# Fitting a helical minibinder to a hookworm protein

A surface that mixes oily and charged side chains poses a chemical problem: a binder gains by covering nonpolar atoms, but pays for every polar group it takes from water without supplying a partner. The target here, an SCP domain-containing protein from Necator americanus, presents such a surface.

Target sequence: MNASTITILAGLSLLFITTLTNKQVEEIPTSCTRVAGKNYIKPTLRGALHIIMKKESKFFRKYDCLLEKQAEVILNNNFKLKDDRVGCDGRSPLIREYERNKTGNGRKHKIFSEGIKEWMKEFNKTKCFGIYGCSLKQLNTSFHFACAFL

Starting binder: MSPEERRAVRAEIRRLERMIRRIEARLYRIVDGDVGGMSEEERPAEVRRLERLLQAIDVLKAEYEKMLQ

All structures and binding outcomes here are computed, not measured. Each mutant is made from the best design so far and compared with it. Target residues are labeled as such; all others belong to the binder.

## The central patch and its rim

E12 touches target L9 and A10 and hydrogen-bonds to target S13. E24 and E51 form salt bridges with target K55 and K54, respectively, and E51 also touches target I51. Is E12M/E24F/E51S likely to strengthen binding?

Yes, it is predicted to, and all three replacements are carried forward. The binder shifts: M12 has no steady contact, F24 lies against target I51 and K55, and S51 still touches target I51. Covering nonpolar surface may outweigh the lost salt bridges.

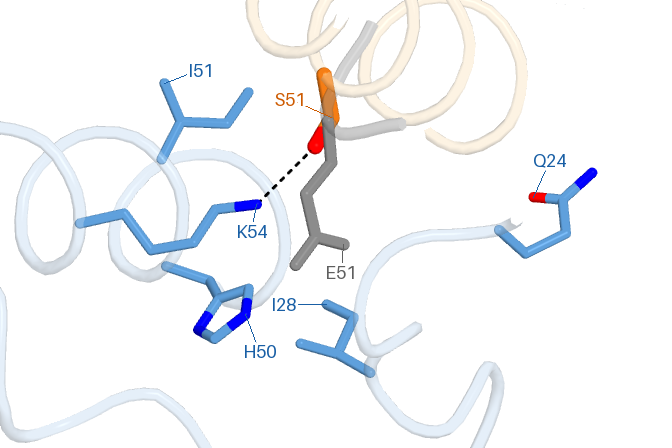
E51S near target I51 and K54, with the old side chain gray, the new one orange and target residues blue. Only one of the repeated predictions is pictured each time, with dashes for its possible hydrogen bonds; a bond that most other predictions lack is treated as absent in the text.

D32 touches target R107 and hydrogen-bonds to the target's K108 backbone and H109. P44 meets target P43 and T44, and S51 meets target I51. In choosing designs to keep, should we expect D32N/P44D/S51H to bind worse?

Yes, far worse, and the prediction finds no reliable placement. Losing aspartate's charge beside a basic patch is one plausible cause.

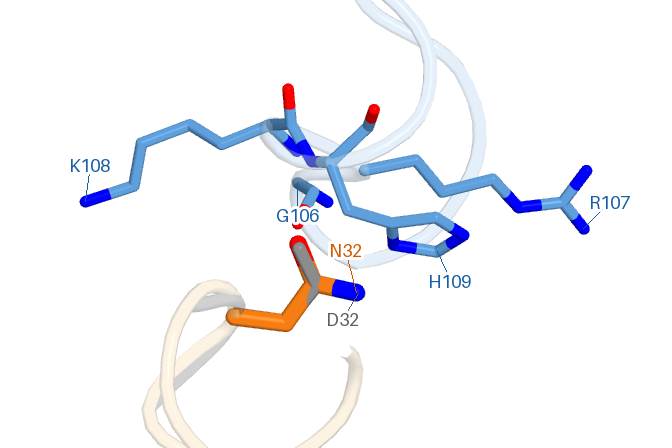
D32N near target R107, K108 and H109, overlaid on the earlier pose.

E5 hydrogen-bonds to target N2 and T5, V47 sits against target G47, and R52 pairs with target E27. Would E5N/V47W/R52Q tighten the modeled grip?

No, it loosens greatly, leaving the binder's position uncertain. Tryptophan may be too bulky where valine approaches the target's backbone.

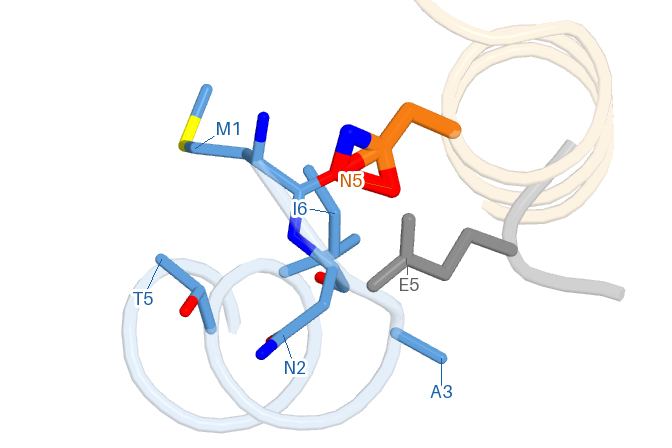
E5N near target N2 and T5.

Y28 touches target I52 and H109, R48 touches target T30, and E63 lies along target L12 and L15. How does predicted binding shift, if at all, with Y28R/R48E/E63I?

It falls steeply, with no trustworthy pose. Arginine at 28 would approach target lysines, and glutamate at 48 an acidic target loop, so repulsion is possible.

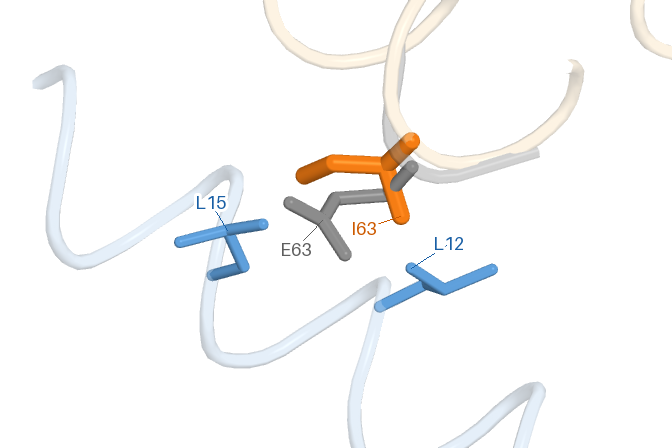
E63I near target L12 and L15, overlaid on the earlier pose.

## Along the second helix

R52 pairs with target E27, I57 touches target F16, and E63 meets target L12 and L15. Is R52A/I57V/E63D likely to strengthen binding?

No, it probably weakens it. In a shifted pose, A52 touches target T21, while V57 and D63 make no lasting contact. The shorter side chains may lack reach.

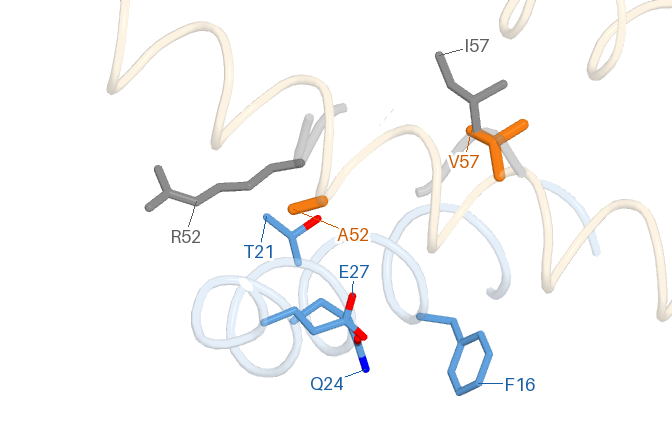
R52A and I57V near target F16, T21 and E27.

E5 bonds to target N2 and T5, L27 rests on target A48 and I51, and A56 sits against target F16, T19 and L20. Should we expect E5L/L27Q/A56R to bind worse?

Yes, much worse, with no convincing modeled arrangement. A polar amide and a long, charged arginine probably suit these oily contacts poorly.

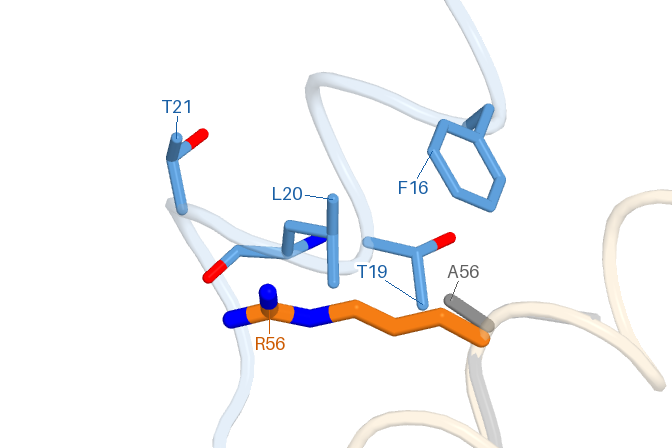
A56R near target F16, T19 and L20, overlaid on the earlier pose.

S51 touches target I51, E63 touches target L12 and L15, and Y64 covers target L9 and L12. Would S51T/E63D/Y64H strengthen the predicted grip?

No, it weakens sharply. The binder moves, and T51 keeps its contact, but D63 and H64 lose theirs. Uncovering the target's leucines may be the cost.

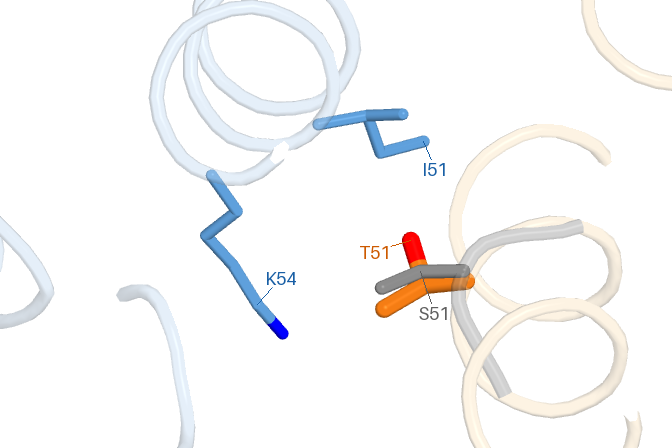
S51T near target I51 and K54.

## The target's loops

Y28 meets target I52 and H109, R48 meets target T30, and Q55 meets target V25. Which way does computed binding move with Y28R/R48E/Q55A?

Far downward, and no dependable pose emerges. Y28R/R48E has now fared badly with two different companions, casting suspicion on the pair without separating its members.

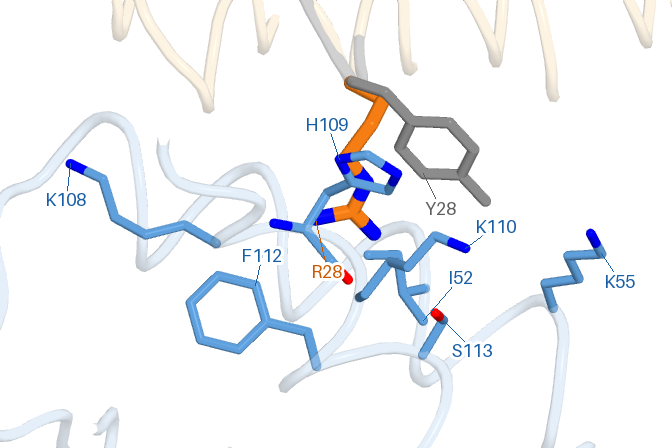
Y28R near target I52, K108 and H109, overlaid on the earlier pose.

F24 covers target I51 and K55, P44 touches target P43 and T44, and R48 touches target T30. Is F24E/P44L/R48E likely to improve binding?

No, a large loss is predicted. The pose shifts, and E24 regains its salt bridge with target K55 but leaves target I51. L44 keeps proline's contacts, while E48 only grazes target T30. Both new glutamates are plausible culprits.

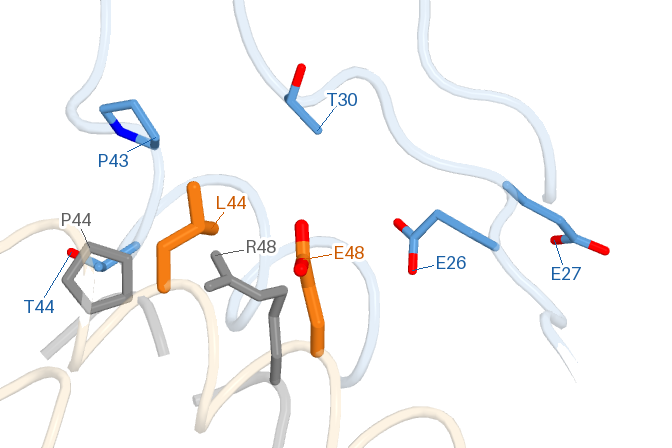
P44L and R48E near target E26, T30, P43 and T44.

D32 engages target R107, K108 and H109, S51 touches target I51, and Q55 touches target V25. Should D32Q/S51Y/Q55Y be expected to bind worse?

Yes, far worse, with no credible placement. Glutamine lacks aspartate's charge and may overshoot its hydrogen-bond partners, while two tyrosines could crowd the interface.

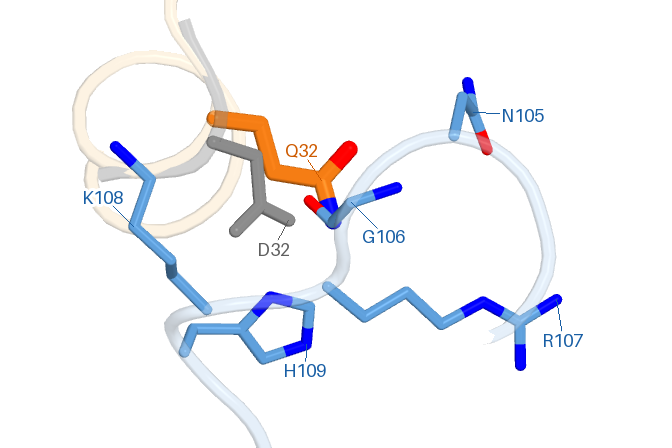
D32Q near target R107, K108 and H109, overlaid on the earlier pose.

## The binder's ends and middle

E5 bonds to target N2 and T5, E40 brushes target T44, and I57 touches target F16. Would E5Q/E40L/I57S firm up the modeled grip?

No, it slackens. Q5 and S57 barely reach the old partners, and L40 finds no steady one. Lost hydrogen bonds and thinner nonpolar packing could both contribute.

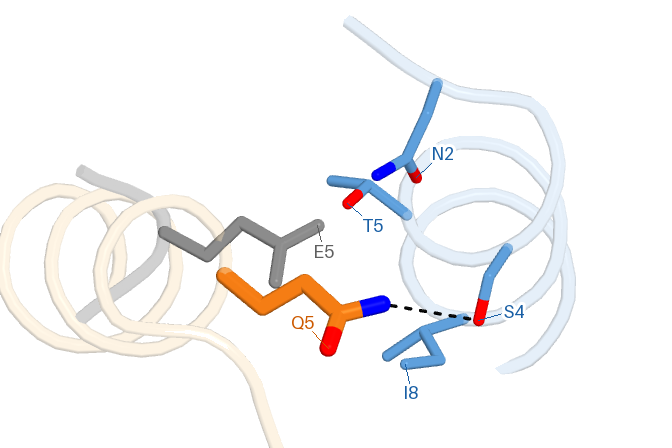
E5Q near target N2 and T5.

E5 bonds to target N2 and T5, D32 to target K108 and H109, and Y64 covers target L9 and L12. What happens to predicted binding with E5D/D32G/Y64K?

It drops steeply, and the pose is unresolved. Glycine removes the side chain that engaged the basic loop and may also destabilize the helix.

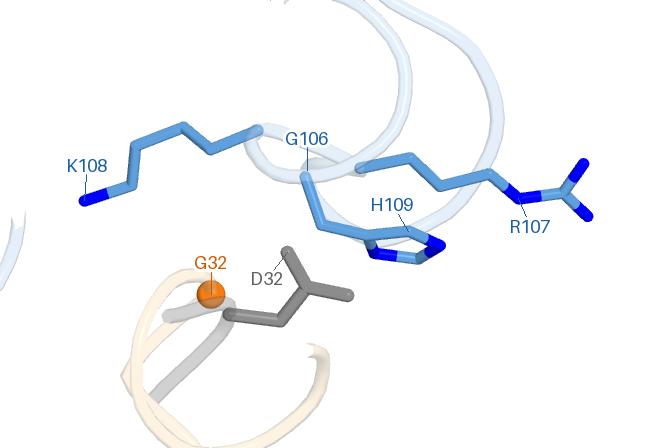
D32G near target R107, K108 and H109, overlaid on the earlier pose.

L27 rests on target A48 and I51, R52 pairs with target E27, and M67 touches target I8. Is L27V/R52Q/M67K likely to strengthen binding?

No, weaker binding is predicted. V27 keeps both partners, but Q52 and K67 have no stable contact, and E5 loses its hydrogen bonds. Those losses may explain the decline.

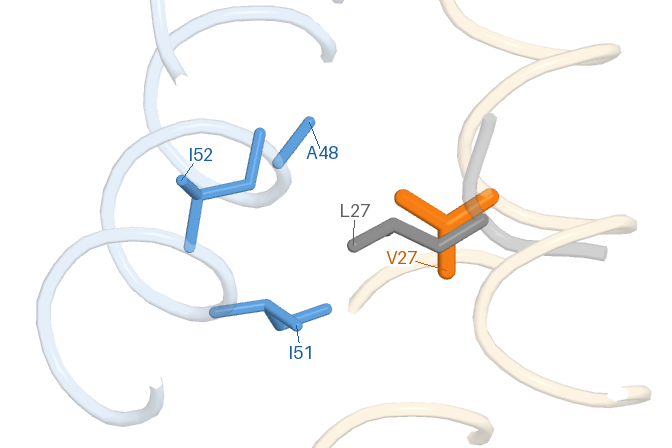
L27V near target A48 and I51.

Y28 touches target I52 and H109, L60 touches target L12 and F16, and E63 touches target L12 and L15. Should we expect Y28K/L60F/E63D to bind worse?

Yes, by a wide margin, with no reliable modeled pose. Lysine, like arginine, may be unwelcome beside the basic loop, though the other replacements could matter too.

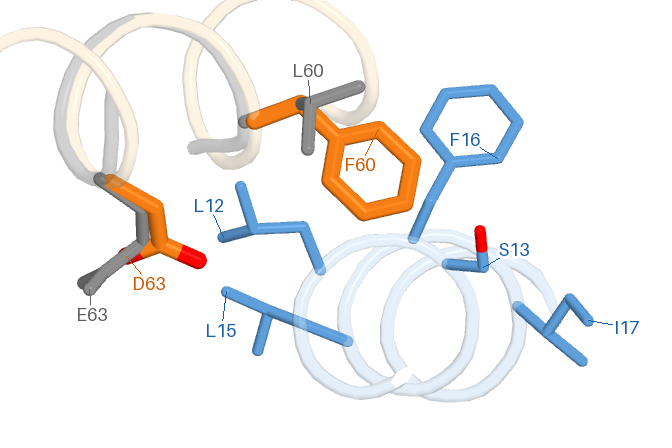
L60F and E63D near target L12, L15 and F16, overlaid on the earlier pose.

D32 engages target R107, K108 and H109, R52 pairs with target E27, and L53 skims target F16. Would D32L/R52Q/L53F strengthen the computed grip?

No, it weakens greatly, and the binder cannot be placed with confidence. Leucine's side chain cannot hydrogen-bond, reinforcing the inference that this loop favors aspartate.

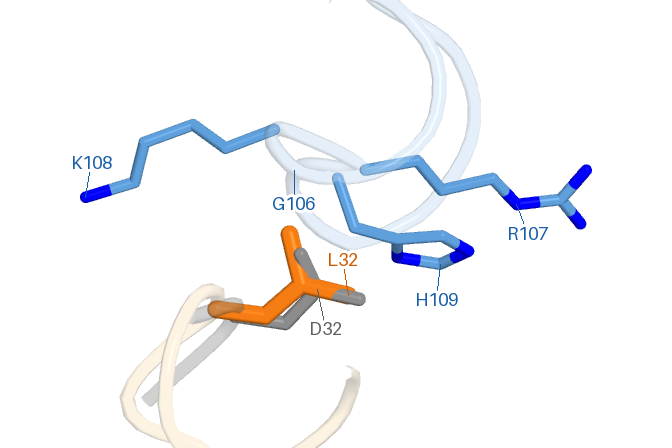
D32L near target R107, K108 and H109, overlaid on the earlier pose.

## The target's first helix and neighboring loops

E5 bonds to target N2 and T5, R52 pairs with target E27, and V59 touches target L15. How does predicted binding shift with E5Y/R52K/V59S?

It rises, and this mutant becomes the best design so far. In a shifted pose, Y5 covers target T5 and L9, K52 touches target Q24, and S59 grazes target L20. M12 now reaches target L9 and A10, so better nonpolar packing on this helix may be responsible.

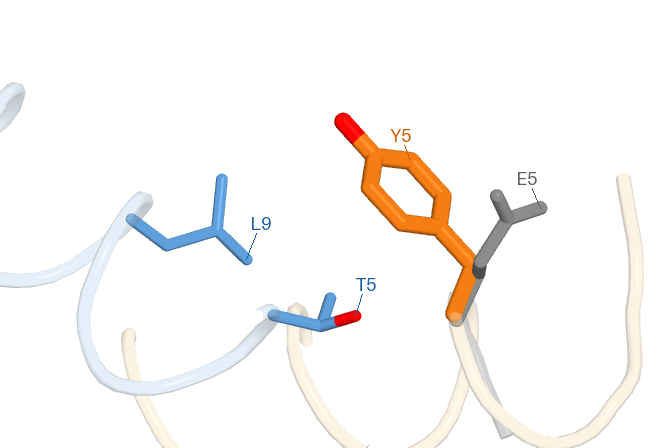
E5Y near target T5 and L9, with the old binder overlaid on the new pose.

M12 covers target L9 and A10, F24 covers target I51 and K55, and P44 touches target P43 and T44. Is M12E/F24E/P44L likely to strengthen binding?

No, it probably weakens it. E12 hydrogen-bonds to target S13, E24 pairs with target K55, and L44 touches target P43. The restored polar bonds seem a poor trade for nonpolar packing.

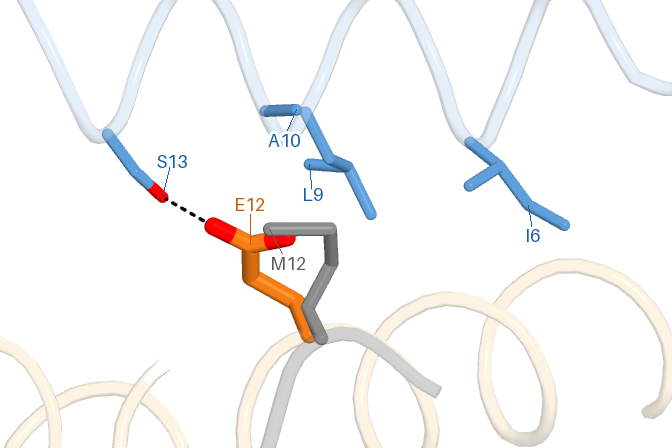
M12E near target L9, A10 and S13.

P44 touches target P43 and T44, R48 touches target E26 and T30, and S59 grazes target L20. Should we expect P44L/R48M/S59V to bind worse?

No, it is predicted to bind better, and all three replacements are kept. L44 touches target P43 and makes a backbone hydrogen bond to target T44, plausibly through the amide hydrogen that proline lacks. M48 lies against target E26 and I28, and V59 against target F16 and L20. Added nonpolar contact may help, but P44L also appeared in two losing mutants, so its own effect is unclear.

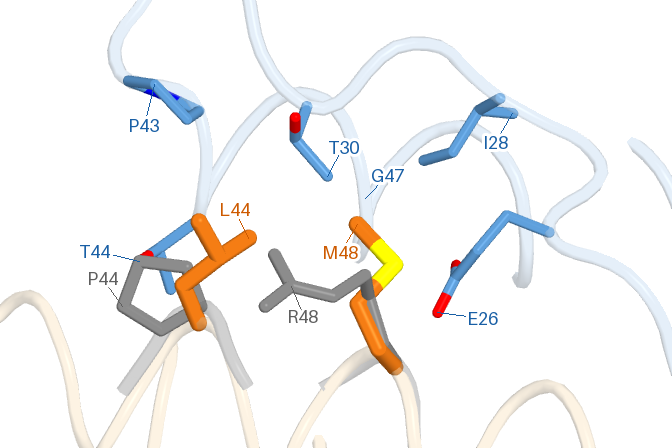
R48M and P44L near target E26, I28, P43 and T44.

## What this target wants

That mutant is the best overall, predicted to bind far better than the start. It carries E5Y/M12 from the first helix's changes together with the rest; in full, its replacements are E5Y/E12M/E24F/P44L/R48M/E51S/R52K.

Final binder: MSPEYRRAVRAMIRRLERMIRRIFARLYRIVDGDVGGMSEEERLAEVMRLSKLLQAIDVLKAEYEKMLQ

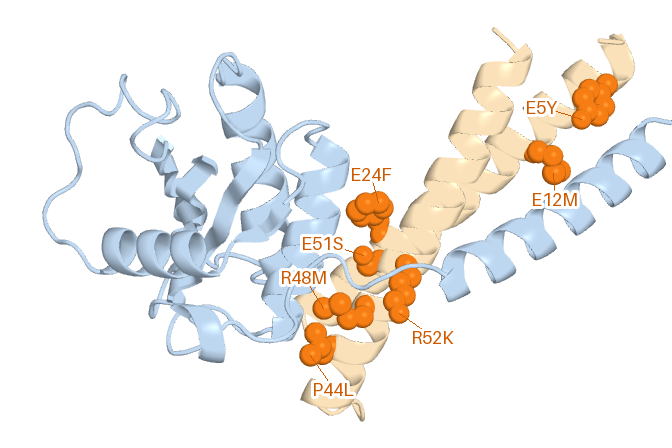
The final complex, with the target pale blue, the binder pale orange and side chains that differ from the start shown as orange spheres.

Since replacements always came in groups, preferences at single positions are inferences. The predictions favor broad nonpolar coverage: Y5 and M12 over target L9, F24 and L27 over target I51, and Y28 against target I52 and H109. Compact A56 and aliphatic I57, V59 and L60 cover the stretch from target F16 to L20, while L44 and M48 reach target P43 and I28.

They also favor a few well-placed polar groups: D32 at the target's R107–H109 loop, K52 paired with target E26, and Y64 hydrogen-bonded to target S13.

The predictions argue against replacing D32, putting positive charge at 28 or glutamate at 24 or 48, and crowding V47, S51 or A56 with larger side chains.